Scientist: The target is the toxin ParE1/3/4 from Mesorhizobium: MAYKVTYRPLAVGDLDRIYDFIALDSAERAFSYVSRIRDHCDKLSEMPERGVPRDDLAPGVRTLSFERRVLIAYRVDHNAVRIVRVFYAGQDFPSEWVES

The starting antibody Fv, numbered sequentially along each chain, is: VH: EVQLQQSGPELVQPGASVKISCKTSGYIYTGNAIHWVKQSHGKSLEWIGGILTDIGKTSYKQSFKDKATLTVDKSSSTAYMELNSLTSEDSAVYYCATSRFPYWGQGTLVTVSA VL: DILLTQSPAILSVSPGERVSFSCRASQSVSNFLHWFQQRINGSPRLLIEYANQLKSGIPSRFSGSGSGTDFTLTINSVESEDIADYYCQQLLQKPLTFGSGTKLEIK

Computed backbone of the complex, before any changes:
Amino acid sequence: MAYKVTYRPLAVGDLDRIYDFIALDSAERAFSYVSRIRDHCDKLSEMPERGVPRDDLAPGVRTLSFERRVLIAYRVDHNAVRIVRVFYAGQDFPSEWVES
Amino acid sequence: EVQLQQSGPELVQPGASVKISCKTSGYIYTGNAIHWVKQSHGKSLEWIGGILTDIGKTSYKQSFKDKATLTVDKSSSTAYMELNSLTSEDSAVYYCATSRFPYWGQGTLVTVSA
Amino acid sequence: DILLTQSPAILSVSPGERVSFSCRASQSVSNFLHWFQQRINGSPRLLIEYANQLKSGIPSRFSGSGSGTDFTLTINSVESEDIADYYCQQLLQKPLTFGSGTKLEIK
């Protein structure tokens, strides 16, 4: 059974930030890059435990990297993967874990 | 949901400046672009520029580079546009909108009196 | 700057009719073309993203097609609530630009 992959509000906002930053130079590159991030996240439907456990960030959180520049944070629930945050290159992890 | 609330209408004299606010709510961690758009009476929409709310980086249409100044206050989730040296040609409704334009403010009417 | 030419300036149709709005770009914008509705005294409302992607919450009677330089917005059965101005916007290159609009009237 494939897991359903969903994006929480803060993760959607994180993706919008990545788009906007790249779109300063190129809307095509921004669109393509965010699309590839989403494709990478969507593969978790078949491999939900692919990411590294990161209970140090918050209980039950896993992270998955994309091209050494993006860190995807997610949780695995009953037959679902919830993308909770997406961090882009040069971002420090927040001192307080915040998710929607 | 996401809401953009703009400041109220402005009636100003030629040569003055005006500063319009655009407060975002319901989408707390956005960090995304805020765009500003001009609509003169009976005319189409004209993009003025945009600002990244996270770092304050701006981009402007060339014709607005000396007319408009975009800023952001991250602590209040509010973007601002200041228009300087106003003339009757600046009379318009001004909108703010989010990245890729799914959400728009209600518009701010600026009237420059003769 | 990329010029978007919308035609016609005014469309007048009866309820239930199919209507199409044209937007032509002066150079290719690939699929970076959005469609907006603006009712009298209202803010623009996003209908179609990236040429053909219907925005969530928009009635399915709206659709978009085209790529490159020629784009079409279609309402397959016009309703009275569709009375509005319709604008296209390109998001490929700065400055971002809008078409001049097409006014939809109901007979």

Colleague: All structures and outcomes here are computed predictions, not measurements.

Scientist: VH Y29, in CDR-H1, rests against target D14 and R17 and hydrogen-bonds to R17 and R85. Does Y29→E weaken predicted binding?

Colleague: Yes, greatly, so the starting design stays. The variant has no reliable pose. Glutamate may be a poor substitute because it removes the ring and puts negative charge near target D14.

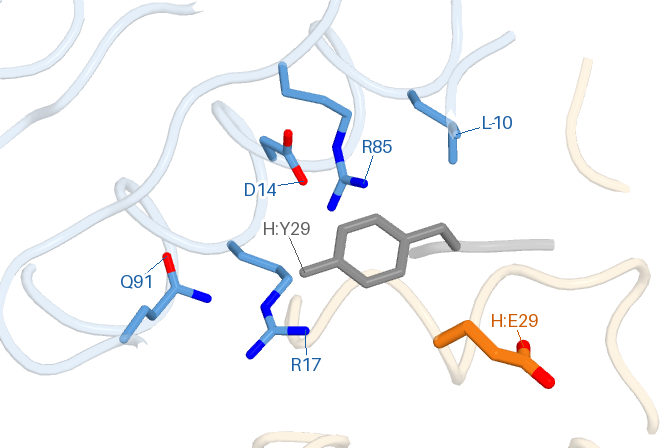
VH Y29→E is overlaid on the earlier pose near target D14, R17 and R85, with the old side chain gray, the new one orange and target residues blue. Each close-up shows one of several predicted models, with close polar atoms joined by dashes; the discussion ignores those that don't recur across predictions.

Scientist: VH P102 in CDR-H3 and VL N31 in CDR-L1 make no consistent target contact. Should VH P102→K with VL N31→F be considered a gain-of-binding variant?

Colleague: Yes, it gains predicted binding, and both edits carry forward. VL F31 meets target F31, and VL Y50 gains a hydrogen bond to target Y19, although VH Y29 leaves target R17. VH K102 has no stable contact here. The aromatic pairing is a plausible cause, but neither edit is isolated.

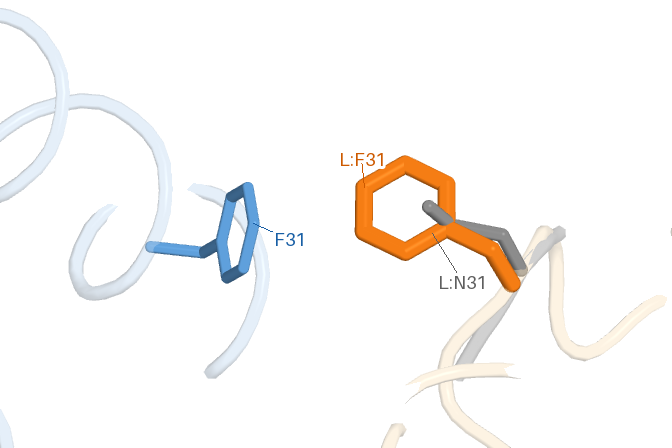
VL N31→F is shown beside target F31.

Scientist: VH I28, in CDR-H1, hydrogen-bonds through its backbone to target R17, and VH K57, in CDR-H2, lies against target L24. True or false: with I28→V and K57→S, the modelled binder no longer binds as well as the best design so far.

Colleague: False; it is predicted to bind about as well, and neither edit is kept. VH V28 has no consistent contact and VH S57 only grazes target L24, so the old contacts seem dispensable.

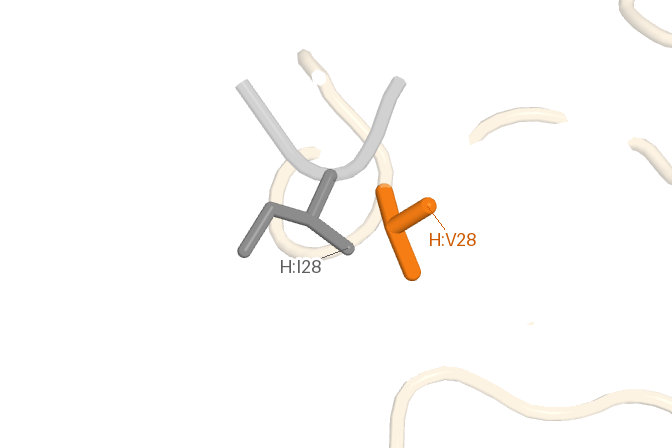
VH I28→V is shown, with no target residue near enough to draw.

Scientist: VH N32, in CDR-H1, sits against target R17, and VL K94, in CDR-L3, hydrogen-bonds to the backbone of target L24. Is predicted binding enhanced by VH N32→H with VL K94→L?

Colleague: No, diminished, so both are dropped. The histidine merely brushes target D20, and the leucine target L24. Leucine's side chain cannot donate a hydrogen bond, and the rigid histidine may fit poorly. Either could be responsible.

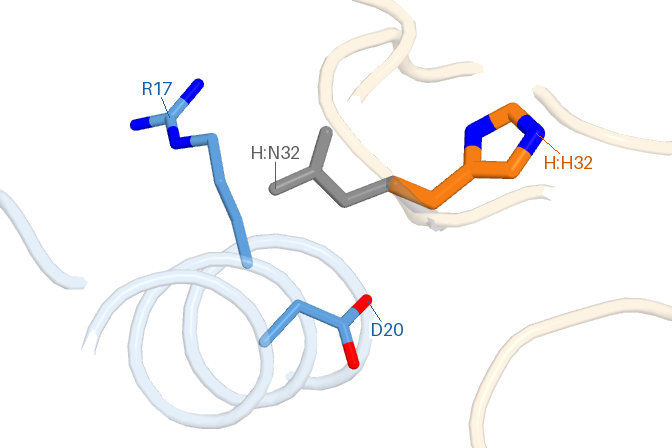
VH N32→H is shown near target R17 and D20.

Scientist: VH L52, in CDR-H2, nestles against target D20, F21 and L24. Does L52→R damage the interface when paired with VH I28→G, at the position whose backbone bonds to target R17?

Colleague: Yes, predicted binding suffers badly, and neither is kept. The arginine still reaches target F21 and L24 but loses D20, while the glycine just skims target P9 and L10. VH A33 loses its backbone bond to target D20, VH Y29 leaves target L10, and VH I55 leaves target F21. A long, charged residue probably suits this largely hydrophobic patch poorly, though glycine may also loosen CDR-H1.

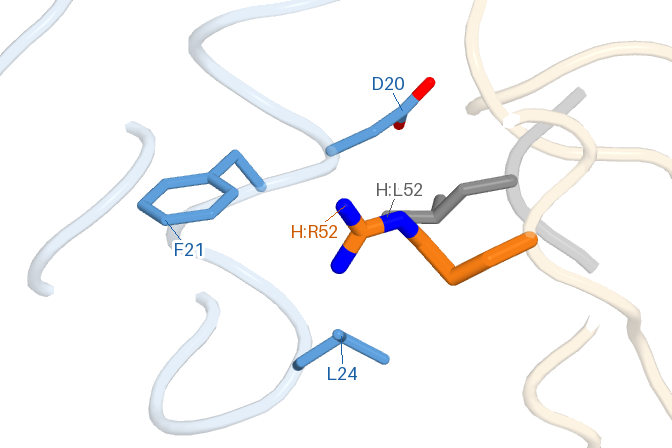
VH L52→R is shown with target D20, F21 and L24.

Scientist: Take VH I28→V alone, again starting from that backbone bond to target R17. Does it weaken predicted binding?

Colleague: No, binding is about unchanged in the model, and the edit is left out. Valine keeps the bond and touches target L10. A backbone bond need not depend on the side chain, which may explain the tolerance.

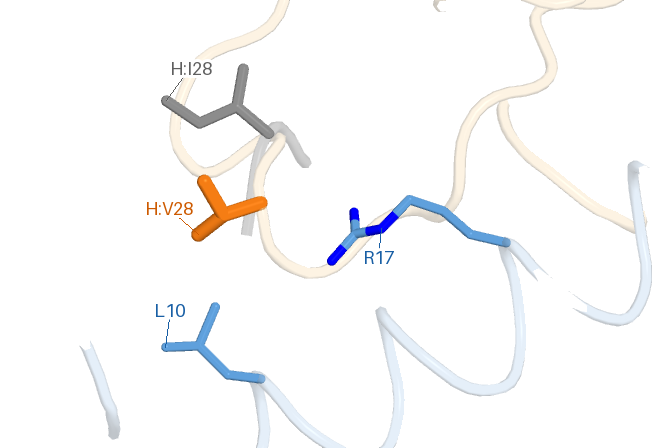
VH I28→V is shown with target L10 and R17.

Scientist: VH S99, in CDR-H3, hydrogen-bonds to target D20. Should S99→H count as a gain-of-binding variant?

Colleague: No, predicted binding is neutral, so serine stays. Histidine hydrogen-bonds to target D16 and D20 and presses against both, as well as Y19. The added contacts do not translate into a gain, and it is unclear why.

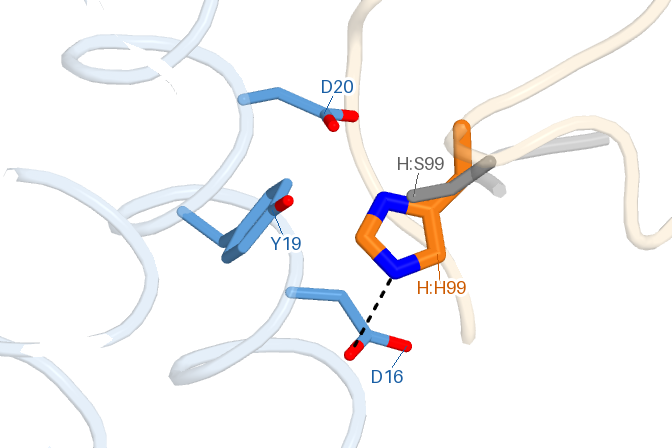
VH S99→H is shown with target D16, Y19 and D20.

Scientist: VH L52 touches target D20, F21 and L24, while VH R100, in CDR-H3, forms a salt bridge with target D16 and leans on Y19. True or false: with L52→E and R100→K, predicted binding falls below the best design so far.

Colleague: True, far below, and both are discarded. Lysine preserves both of arginine's contacts, but glutamate holds none. VH Y29 and I55 again lose target L10 and F21. Suspicion falls on the glutamate, a negative charge facing hydrophobic residues and target D20, although it is not tested alone.

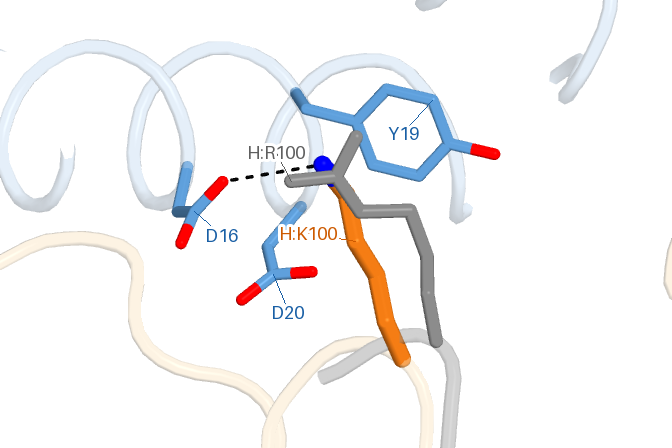
VH R100→K is shown with target D16, Y19 and D20.

Scientist: VH I28 has its backbone bond to target R17, and VL F31 lies against target F31. Do VH I28→L and VL F31→Y enhance predicted binding?

Colleague: No, it is essentially unaltered, and neither carries forward. Both contacts survive, and VH T30 adds a backbone hydrogen bond to target R17. These conservative swaps apparently preserve what matters, including the aromatic ring.

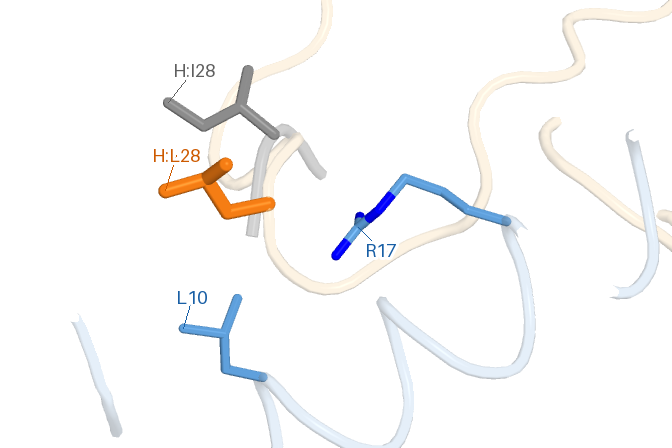
VH I28→L is shown with target L10 and R17.

Scientist: VH Y29 now rests on target L10. VH A33, also in CDR-H1, sits against target D20 and bonds to it through its backbone. Can you tell me whether Y29→S with A33→V damages the interface?

Colleague: Yes, predicted binding suffers, so both are dropped. Valine retains alanine's contacts, while serine only brushes target G13. Losing the ring is the likelier cause, consistent with Y29→E, though valine's extra bulk could contribute.

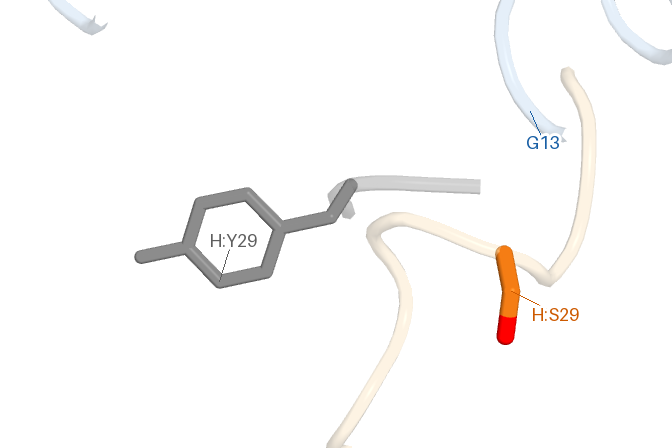
VH Y29→S is shown near target G13, with the old binder overlaid on the new pose.

Scientist: VH K57 lies against target L24. Does K57→E make this a weaker binder in the model?

Colleague: No, a stronger one by prediction, and it becomes the best design so far. Glutamate still touches target L24, and VH S99 gains contact with target D16. Simply removing lysine seems insufficient, since the variant with serine was neutral. No new salt bridge appears, so the contacts leave the gain largely unexplained.

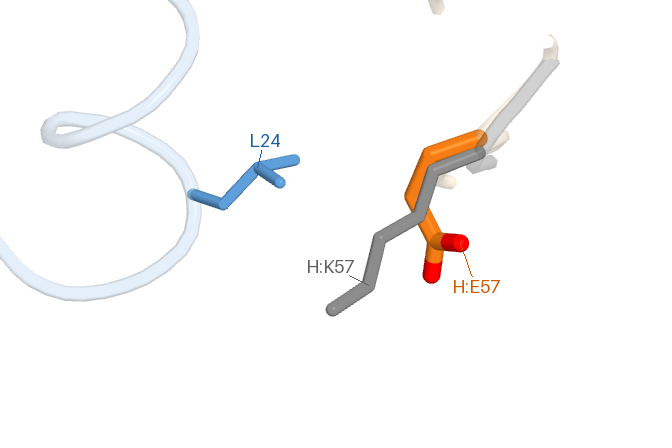
VH K57→E is shown beside target L24.

Scientist: VL Q53, in CDR-L2, has no consistent contact, and VL K94 now only grazes target A23 and L24. Is Q53→R with K94→F a gain-of-binding variant?

Colleague: No, it is predicted to be neutral, and neither is kept. Arginine just reaches target F31, and phenylalanine settles against target L24. That hydrophobic contact may simply make up for whatever lysine offered.

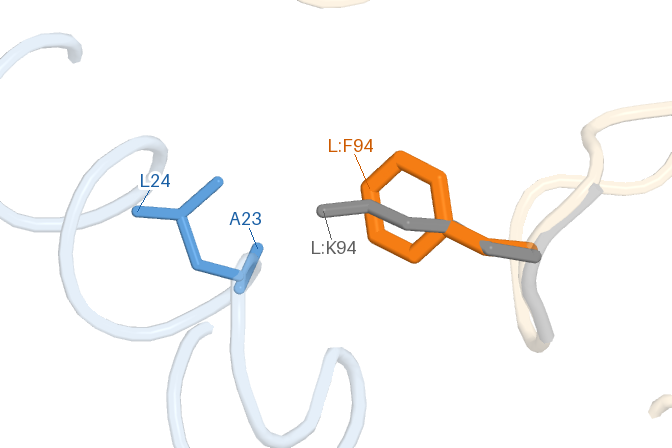
VL K94→F is shown with target A23 and L24.

Scientist: VH D54, in CDR-H2, contacts target R17, and VL L92, in CDR-L3, contacts target E28. True or false: with VH D54→M and VL L92→G, predicted binding no longer matches the best design so far.

Colleague: True, it is far weaker, and both are discarded. No trustworthy pose emerges. The edits remove a negative charge beside target R17 and a side chain against target E28, so either loss, or both, might unseat the binder.

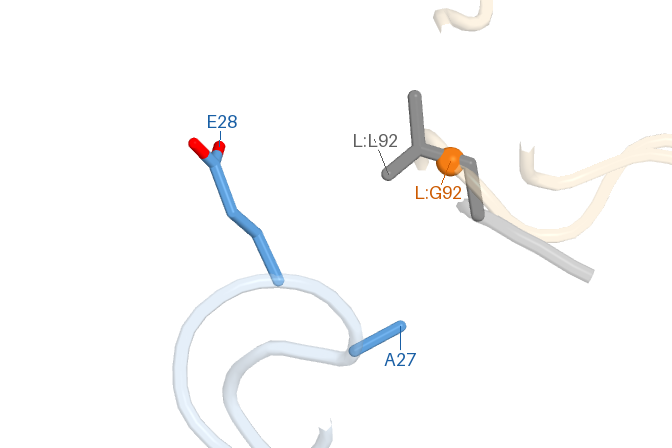
VL L92→G is shown with target A27 and E28.

Scientist: VH E57 touches target L24, and VL F31 touches target F31. Is predicted binding enhanced by VH E57→W with VL F31→T?

Colleague: No, it is sharply diminished, and neither stays. Tryptophan covers target F21 and L24, but threonine loses target F31. VH I28 picks up target P9, while VH D54 and S99 lose their packing against target R17 and D16. The missing aromatic pair, the lost glutamate or tryptophan's bulk could each be to blame.

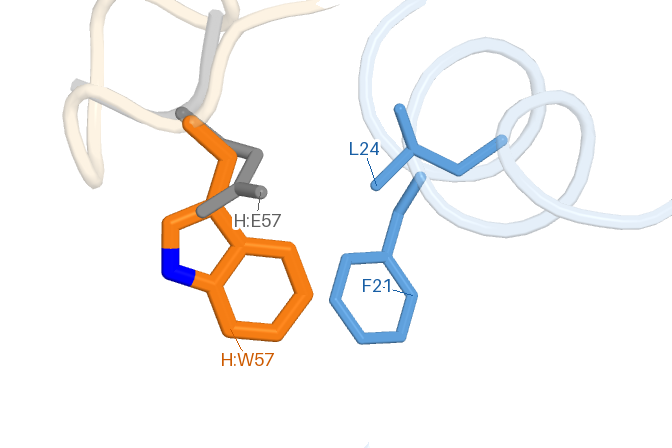
VH E57→W is shown with target F21 and L24.

Scientist: VH I28 has no stable contact at this point, and VH N32 sits against target R17 and D20. Do I28→V and N32→Q damage the interface?

Colleague: No, they are predicted to benefit binding, and both carry forward. Valine meets target L10, and glutamine shifts to target G13 and D16. VH T30 gains hydrogen bonds to the backbone of target G13 and D14, while VH I55 leaves target F21. The longer glutamine may reseat CDR-H1 along the helix. I28→V alone was neutral on an earlier design, which points toward glutamine, though the two may cooperate.

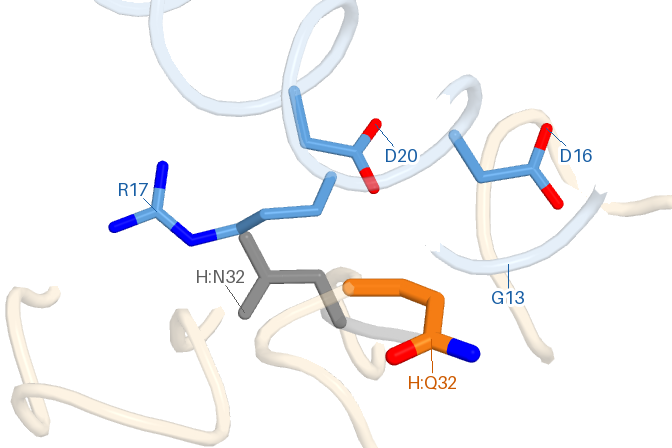
VH N32→Q is shown with target G13, D16, R17 and D20.

Scientist: VL L91, in CDR-L3, only skims target A27. Does L91→W weaken predicted binding?

Colleague: Yes, it is predicted to be weaker, so leucine stays. Tryptophan lies against target A23 and A27. Despite the added contact, its large ring may crowd this stretch of helix.

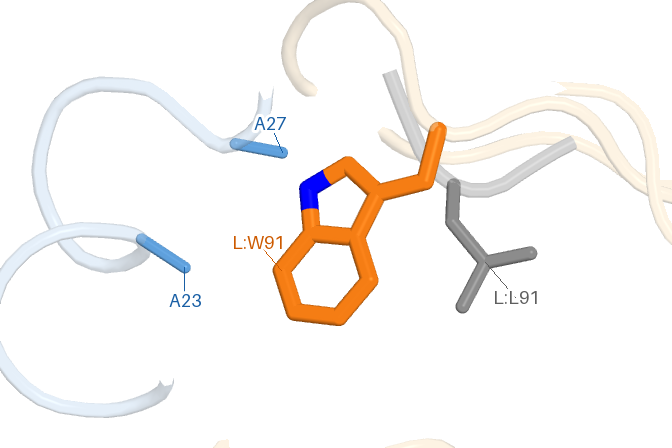
VL L91→W is shown with target A23 and A27.

Scientist: Which design is best overall?

Colleague: The one combining VH I28→V, N32→Q, K57→E and P102→K with VL N31→F. It has a confidently modelled interface and far better predicted binding than the start: VH: EVQLQQSGPELVQPGASVKISCKTSGYVYTGQAIHWVKQSHGKSLEWIGGILTDIGETSYKQSFKDKATLTVDKSSSTAYMELNSLTSEDSAVYYCATSRFKYWGQGTLVTVSA VL: DILLTQSPAILSVSPGERVSFSCRASQSVSFFLHWFQQRINGSPRLLIEYANQLKSGIPSRFSGSGSGTDFTLTINSVESEDIADYYCQQLLQKPLTFGSGTKLEIK

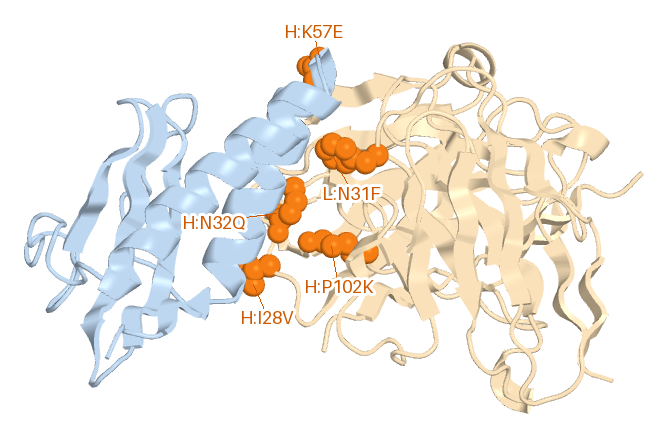
The final complex is shown with the target pale blue, the binder pale orange and the changed side chains as orange spheres.

Scientist: What does this target want from a binder?

Colleague: The predictions favor matching the alternating polar and hydrophobic patches of its helices. Target D16 takes positive side chains from VH R100 and, in the final model, VH K102. Target R17 pairs with acidic VH D54. Target D20 accepts hydrogen bonds from VH S99 and the backbone of VH A33. Polar VH T30 and Q32 fit near target G13, with VH V28 against L10.

For the hydrophobic patches, they favor VH L52 against target F21 and L24, and aromatic rings at VL 31, 32 and 50 around target F31, with VL L92 against target E28. Glutamate is preferred at VH 57 and tyrosine at VH 29, although neither has a steady contact in the final model.

They disfavor tryptophan at VL 91 and glutamate at VH 29. Going by paired edits, they also discourage charge at VH 52, small residues at VH 29, VL 31 or VL 92, and losing the acid at VH 54. Extra contacts alone do not ensure better predicted binding.